Engineer: The target is 2-amino-4-hydroxy-6-hydroxymethyldihydropteridine pyrophosphokinase from Bacteroidales.

Target sequence: MHNVFIAFGTNMGNRRRMIEYALILCSDLIGKVVALSEIRASMPVGYDSDHEYLNGVFHLETRLEPEDILARCMAIERELGRVRTPGAGYEDRPIDLDILFYDDAIISKDNLVIPHPRMHERRFVIEPMNDLAPDFVHPTLKKSMKQLLDELNAN

Starting minibinder: MEEELENIIELKVKSPSGKEISLSDAMEEEIEEQGVKPETIQDKLKFYFDLIKKAIKEEFPDNKLENGTQREILKFARDKGFDIEIFPRLRRIR

The predicted pose of the binder on its target:
């Protein structure tokens, strides 16, 4: 069994319904949902009240390998109405699912980077991770989720 | 960080005949006192989907959902006119 943390964000349509579907589909297709962070509202850069996000993190236990988890995340995004257009312009997606951690693994492939390379800069990721696992140590940065949050708060 | 956190699931079901089932934090505690205590999100989902299946069976007794997935149960219910809301949350216990 492996521990995986998956960030989610949704900013269109019935956002509560999207989170419901993501929870159920992750449970069906990826693994046992152990815990879910607090769900927080956030605004994208350039503030627009019509585009508020709901963000959080799922903690799952899974037997899947990281590449399989990625494929399942993409399938879930597609089923929930996400249309992936090659290149820039992933606007107005119903839900985003991003793999943050897979145990303490460090993976760097063309389509799969774990830990997520900029997660430590994102409060909407680090706060949820502190809800779930404040003592978890980022395998590359060698800092706990609590230390990363303290650094964000110090700015 | 606060001391203890617990995941809860808010559930609201309204059947096509107008019968309602609604669970909240307080009703989750009442269910626990009755000897049913789902501890994880996964166990709470299983418990709530058993409630949804019971509600479906009252109005559609010939359904084939005994071994259905959660996705299949929701699709069947919504196709039949059930209004179902499921929303996961994290709550402080104090």
């Amino acid at each position: 069994m492996h521990n995986v943390f998956i960030a989610f964000g949704t900013n269109m349509g019935n956002r509560r319904r999207m989170i419901e579907y993501a929870l159920i589909l992750c449970s069906d297709l990826i693994g046992k949902v152990v815990a879910l962070s607090e769900i927080r509202a956030s605004m994208p850069v350039g503030y627009d009240s019509d585009h508020e996000y709901l963000n959080g993190v799922f903690h799952l236990e899974t037997r899947l390998e990281p590449e399989d988890i990625l494929a399942r995340c993409m399938a879930i995004e597609r089923e929930l109405g996400r249309v992936r257009t090659p290149g820039a312009g992933y606007e107005d997606r119903p839900i985003d699912l991003d793999i943050l951690f897979y145990d303490d693994a460090i993976i760097s492939k063309d389509n799969l980077v774990i830990p997520h390379p900029r997660m430590h800069e994102r409060r909407f990721v680090i706060e949820p991770m502190n809800d779930l696992a404040p003592d978890f140590v980022h395998p590359t940065l060698k800092k706990s989720m609590k230390q990363l949050l303290d650094e964000l708060n110090a700015n | 960080m606060e001391e203890e956190l617990e995941n809860i699931i808010e559930l609201k079901v309204k059947s096509p005949s107008g019968k309602e089932i609604s669970l909240s934090d307080a009703m989750e505690e009442e269910i626990e006192e009755q000897g049913v205590k789902p501890e994880t999100i996964q166990d709470k989902l299983k418990f709530y989907f058993d409630l949804i299946k019971k509600a479906i069976k009252e109005e559609f007794p010939d359904n084939k959902l005994e071994n259905g997935t959660q996705r299949e149960i929701l699709k069947f219910a919504r196709d039949k006119g059930f209004d179902i809301e499921i929303f996961p949350r994290l709550r402080r216990i104090r």

Analyst: All structures and outcomes here are computed predictions about the interface, not measurements.

Engineer: The first trial mutates the binder with R78->Y/I84->M. Helical R78 forms a salt bridge with target E20, hydrogen-bonds to Y21 and lies against the like-charged R17. I84 grazes target R17 and E20. Up, down or flat for predicted binding?

Analyst: Sharply down. The variant has no reliable modelled placement. Tyrosine removes the repulsion from R17 but also the salt bridge, which may matter more, though I84->M could contribute.

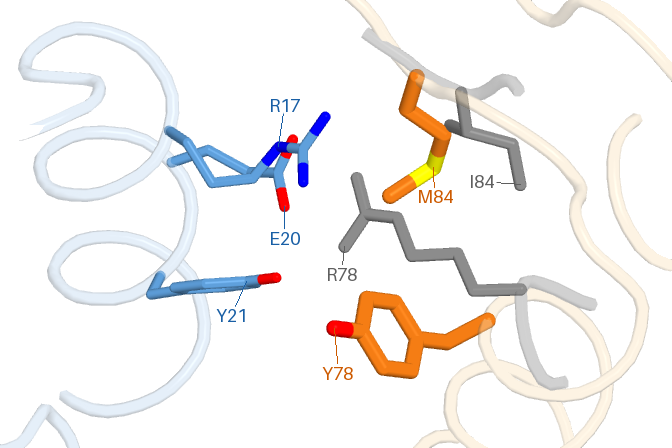
Binder R78->Y/I84->M laid onto the parent's pose by target R17, E20 and Y21, with old side chains gray, new ones orange and target residues blue. Each close-up shows one of several predicted models, with close polar atoms joined by dashes; the text follows the consensus of the predictions, so the two can differ.

Engineer: Next is T40->N/R71->S. Loop residue T40 brushes target K32, while helical R71 rests on target L25 and pairs with E79. Could this cost the binder some predicted grip?

Analyst: No, the modelled grip tightens, and this becomes the parent sequence. S71 hydrogen-bonds to target D28 through both backbone and side chain. N40 makes no lasting contact, and binder P88 leaves target I19. A short hydroxyl side chain probably suits D28, although the mutations aren't tested separately.

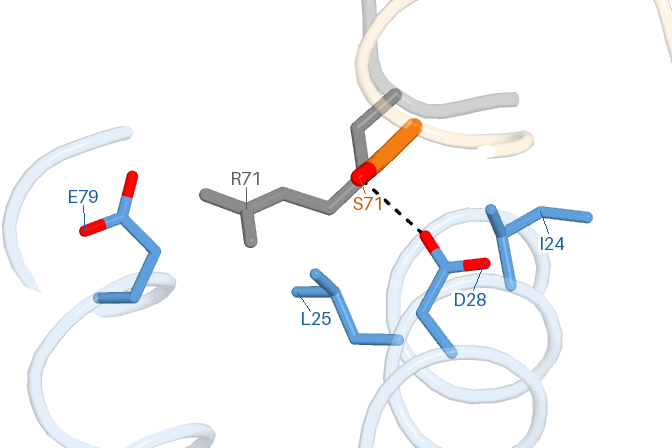
Binder R71->S with target I24, L25, D28 and E79.

Engineer: In L45->Y/F87->E, helical L45 starts against target L23, and strand residue F87 against target R16, I19 and I39. Is that a stronger or weaker predicted candidate?

Analyst: Far weaker, it seems, with no dependable docking. Glutamate might pair with R16, but it puts charge beside two isoleucines, and tyrosine may crowd L23. Either could spoil the hydrophobic contact.

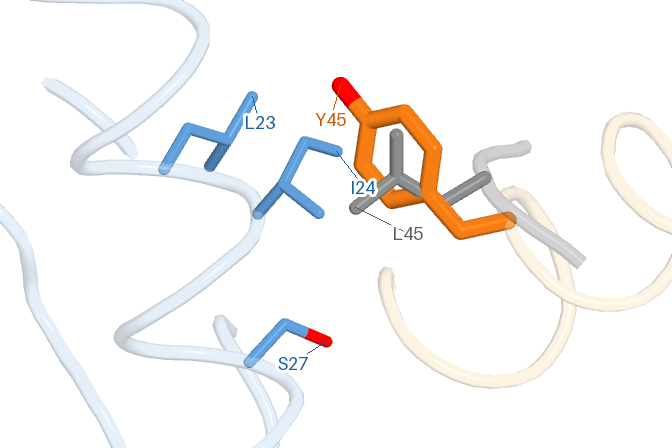
Binder L45->Y laid onto the parent's pose by target L23, I24 and S27.

Engineer: How does L45->M/R78->Q fare against the parent sequence in the prediction? L45 touches target L23, and R78 bridges to target E20 beside R17.

Analyst: It fares far worse, and its placement is uncertain. Methionine stays hydrophobic, so I suspect neutral glutamine, which cannot form the salt bridge, but the pair doesn't prove that.

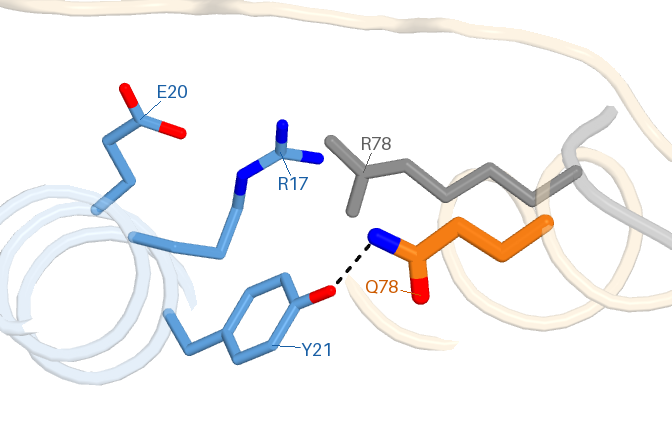
Binder R78->Q with target R17, E20 and Y21.

Engineer: Would N40->A/I41->T hurt predicted sticking? N40 has no regular partner, and I41, in the adjoining helix, sits on target V33 and A35.

Analyst: Yes, it's predicted to hurt badly, leaving no trustworthy binding arrangement. Threonine plausibly fits poorly because it brings a hydroxyl to a nonpolar stretch of target strand.

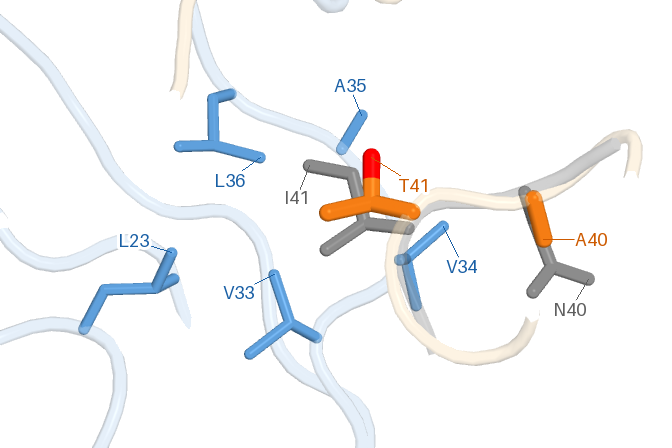
Binder N40->A/I41->T with target L23 and V33 through L36.

Engineer: Now N40->I/F82->Y, at two loop positions without steady target contact. Does predicted binding go up, down or stay flat?

Analyst: Up, and both mutations join the parent sequence. I40 settles against target V34, binder I41 gains a backbone hydrogen bond with V34, and binder L45 reaches target I24. Y82 stays unengaged, so the likelier explanation is isoleucine extending the hydrophobic contact along the strand.

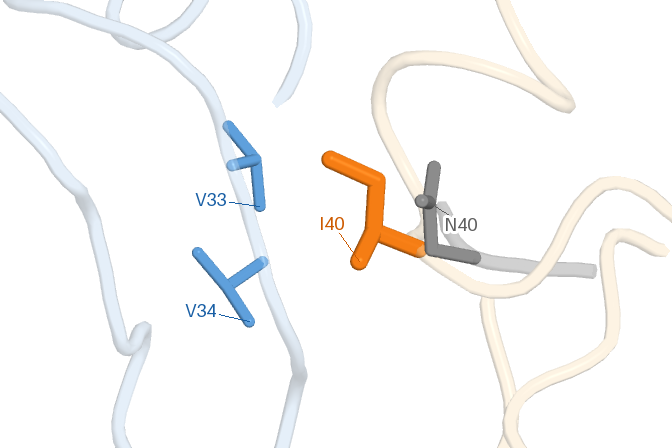
Binder N40->I with target V33 and V34.

Engineer: Could R78->F/I86->L loosen the modelled grip? R78 pairs with target E20 beside R17, and strand residue I86 leans on E20 and hydrogen-bonds to it through its backbone.

Analyst: Yes, the predicted grip loosens greatly. F78 finds no steady partner, and L86 only skims target E20 and I24. Binder D83 gains a salt bridge to target R17, but binder E10, L45 and F87 lose target R16, L23 and I19, respectively. Releasing E20 appears to unsettle the wider interface.

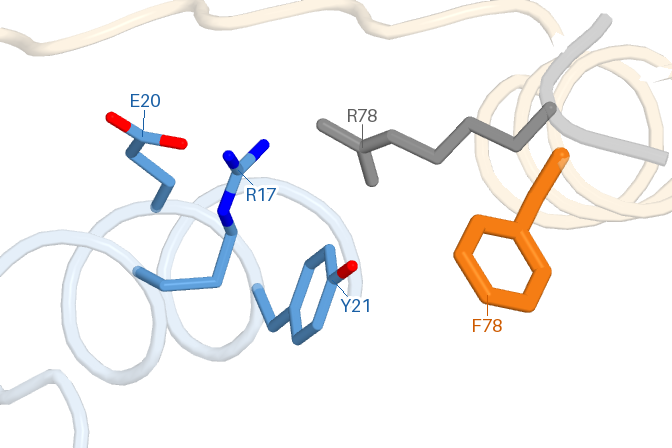
Binder R78->F with target R17, E20 and Y21.

Engineer: Take F49->Y/L90->I. Helical F49 covers target I24, and strand residue L90 meets target S37, E38 and D131. A stronger or weaker candidate by prediction?

Analyst: Much weaker, it seems, with no credible bound position. Both changes are conservative. Tyrosine's hydroxyl may be awkward near I24, but the contacts don't settle the cause.

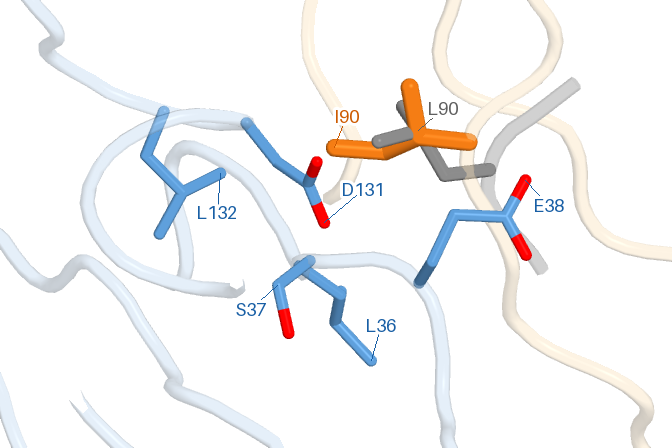
Binder L90->I with target L36, S37, E38, D131 and L132.

Engineer: With S71->T/E85->R, S71 starts hydrogen-bonded to target D28, and strand residue E85 lightly contacts target E20. How does the modelled variant compare with the parent sequence?

Analyst: It fares much worse, and no convincing complex emerges. Threonine's extra methyl might disturb the geometry at D28. Arginine could attract E20, but it also adds positive charge toward a target helix carrying R16 and R17. Both explanations are tentative.

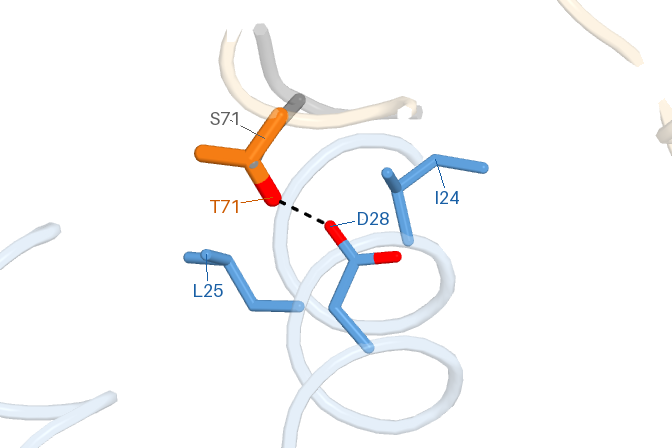
Binder S71->T with target I24, L25 and D28.

Engineer: Would L11->F/I41->V/G68->A/L90->V hurt predicted binding? L11 and G68 lack steady target contacts. I41 touches target V33, A35 and L36, with backbone bonds to V33 and V34. L90 touches target S37, E38 and D131.

Analyst: No, it should help, and all four enter the parent sequence. V41 keeps the backbone bonds and lies against V33, V34 and A35. V90 retains S37 and E38, while binder L5 takes over D131. Binder I86 loses its hydrogen bond to target E20, and F11 and A68 stay unengaged. The smaller valines may seat more snugly, but no single mutation can take the credit.

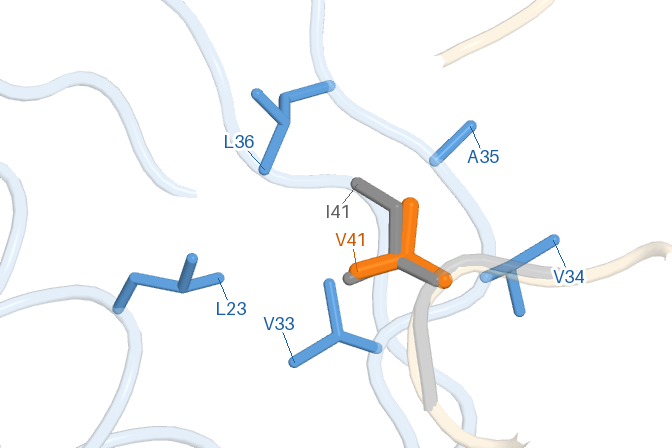
Binder I41->V with target L23 and V33 through L36.

Engineer: Next, P61->G/R78->F. Loop residue P61 has no steady target contact, and R78 still pairs with target E20 beside R17. Up, down or flat in the prediction?

Analyst: Far down. F78 lies against target R17 and Y21, and binder L74 also reaches Y21. Binder I86 regains its bond to E20, and L5 moves from target D131 to P134. But the salt bridge goes, as do binder Q70's hydrogen bonds to target S27 and D28. The new packing seems a poor trade, and G61, still unengaged, may loosen its loop.

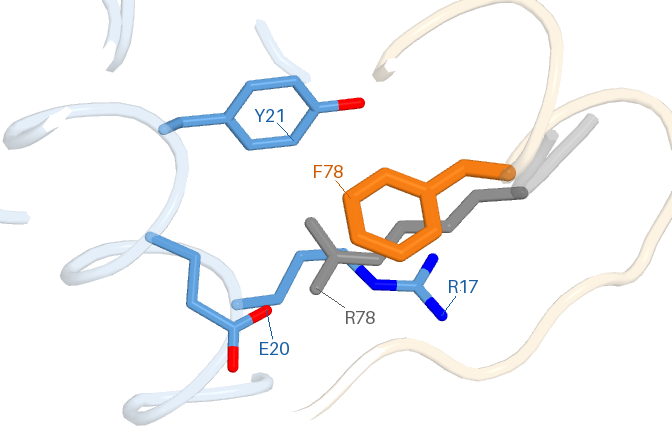
Binder R78->F with target R17, E20 and Y21, the parent laid onto the variant's pose.

Engineer: Could L5->I/R78->F cost predicted grip? Strand residue L5 rests on target D131, and R78 has the same partners.

Analyst: Yes, the modelled grip loosens. I5 moves to target L132, and F78 again meets R17 and Y21. Binder L74 gains target E20 and Y21, and Q70 gains I24. However, Q70 loses its bonds to S27 and D28, and binder S71 loses its backbone bond to D28. Without the salt bridge, that binder helix may sit differently.

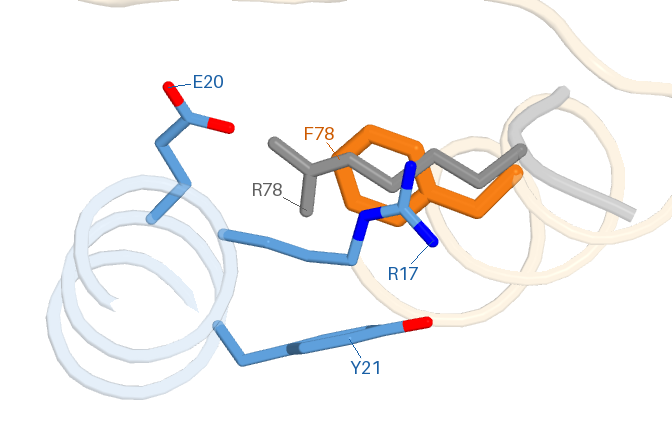
Binder R78->F with target R17, E20 and Y21, the parent laid onto the variant's pose.

Engineer: R78->F/I86->L returns on the current parent sequence, where R78 bridges to target E20 and I86 simply rests against it. Stronger or weaker, as predicted?

Analyst: Far weaker, it seems, and this time the docking itself is unreliable. The newer parent evidently doesn't compensate for changing both residues at E20.

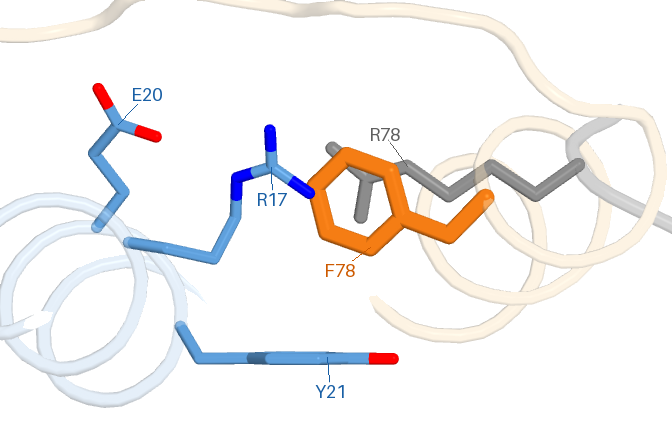
Binder R78->F with target R17, E20 and Y21.

Engineer: How is L5->F/V41->P/K54->R/K80->Q predicted to fare? L5 touches target D131, and V41 lies along target V33 to A35, held by backbone bonds. Neither helical lysine has a steady target partner.

Analyst: Far worse. The binder shifts, and none of the new residues holds a contact. Binder N7 loses target A35 and L36, and I40 loses V34, while I9 moves onto V33, A35 and L36. Proline lacks a backbone NH, so it plausibly breaks the pairing with the strand.

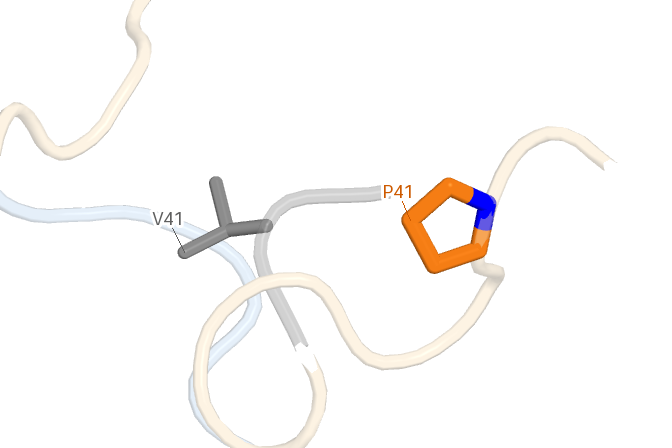
Binder V41->P, the parent laid onto the variant's pose, with no target residues drawn.

Engineer: Would N7->H/I40->R/Q42->D/L45->N hurt modelled sticking? N7 touches target A35 and bonds to L36's backbone, and I40 touches target V34. Q42 rests on target K32 and bonds to S27 and V33. L45 covers target L23 and I24.

Analyst: Yes, it's predicted to hurt greatly, and the binder relocates. R40 lands beside the like-charged target R16, D42 pairs with R16, N45 bonds to L36's backbone, and H7 grazes I24. Binder V41 and Q70 lose their bonds to V33 and S27, and L5 leaves D131. Replacing hydrophobic anchors with polar groups probably helps undo the original fit.

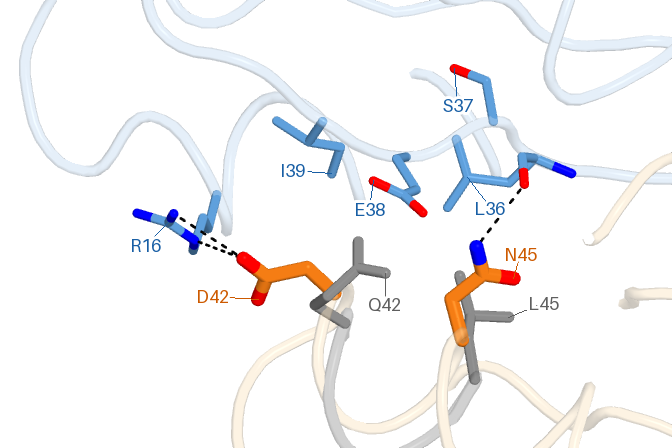
Binder Q42->D/L45->N with target R16 and L36 through I39, the parent laid onto the variant's pose.

Engineer: In I9->L/R78->F, strand residue I9 starts without a steady partner, and R78 with its bridge to target E20. Predicted up, down or flat?

Analyst: Steeply down. L9 brushes target L36, and F78 meets R17 and Y21. Binder L74 and I86 add contact at E20, but L5 leaves D131, and Q70 again loses its bonds to S27 and D28. That recurring loss points toward F78, although it never appears alone.

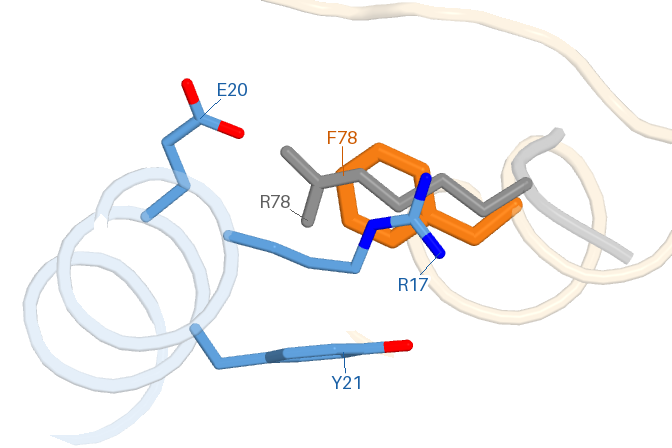
Binder R78->F with target R17, E20 and Y21, the parent laid onto the variant's pose.

Engineer: Could V41->I/S71->Y weaken the predicted grip? V41 follows target V33 to A35, with backbone bonds to V33 and V34, and S71 bonds to target D28.

Analyst: Yes, the modelled grip loosens greatly. I41 reaches target L36 but loses V34. Y71 touches target Y21 and L25 and bonds to E79, keeping only the backbone bond to D28. Binder L74 and R78 gain Y21, but L74 leaves I24, and F87 leaves R16 and I39. Earlier parents tolerate I41, so bulky tyrosine displacing the binder seems likelier.

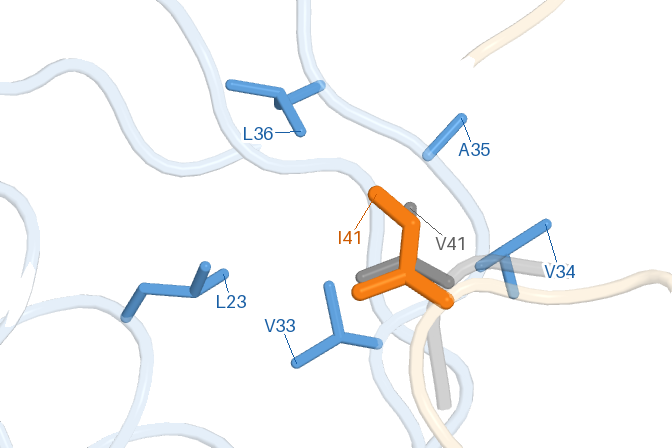
Binder V41->I with target L23 and V33 through L36.

Engineer: Is F60->L/L74->Y a stronger or weaker predicted candidate? Loop residue F60 has no steady target contact, and helical L74 sits on target I24.

Analyst: Much weaker, it seems. Y74 keeps I24, adds Y21 and hydrogen-bonds to E20, while binder D83 pairs with target R17. But binder Q42, L45 and F87 lose target S27, I24 and I39, respectively. The larger ring may wedge the surfaces apart, and L60, still unengaged, could affect the fold.

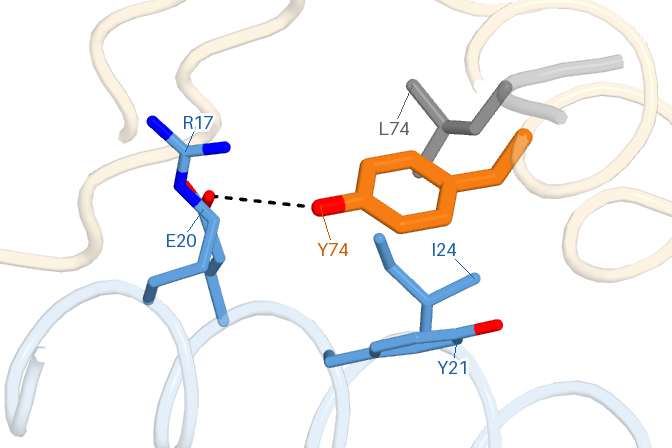
Binder L74->Y with target R17, E20, Y21 and I24.

Engineer: Which design is best overall?

Analyst: The one carrying L11->F/T40->I/I41->V/G68->A/R71->S/F82->Y/L90->V. It is predicted to bind far better than the start, with a confidently modelled interface.

Its sequence: MEEELENIIEFKVKSPSGKEISLSDAMEEEIEEQGVKPEIVQDKLKFYFDLIKKAIKEEFPDNKLENATQSEILKFARDKGYDIEIFPRVRRIR

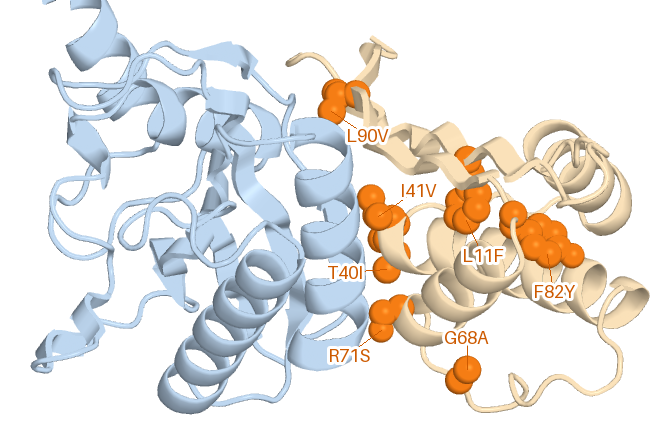
The final complex, with the target pale blue, the binder pale orange and side chains that differ from the start as orange spheres.

Engineer: What does this target want from a binder?

Analyst: The predictions favor hydrophobic cover for target I19, L23 and I24, supplied by binder L45, F49, L74, F87 and P88. Along target V33 to L36, they favor nonpolar I40 and compact V41, with hydrogen bonds from binder N7, V41 and Q42. Binder V90 and L5 cover the edge at target S37, E38 and D131.

Around that core, they favor matched polar groups: binder E10 for target R16, R78 for E20, Q42 and Q70 for S27, and a small serine at 71 for D28. Every variant replacing R78 ranks lower, despite that arginine's closeness to target R17.

The mutations come in groups, so individual blame is uncertain. Still, the predictions argue against proline or threonine at binder position 41, polar or charged replacements at 45 and 87, and large rings at 71, 74 and 78, whose new contacts tend to come at the expense of established ones.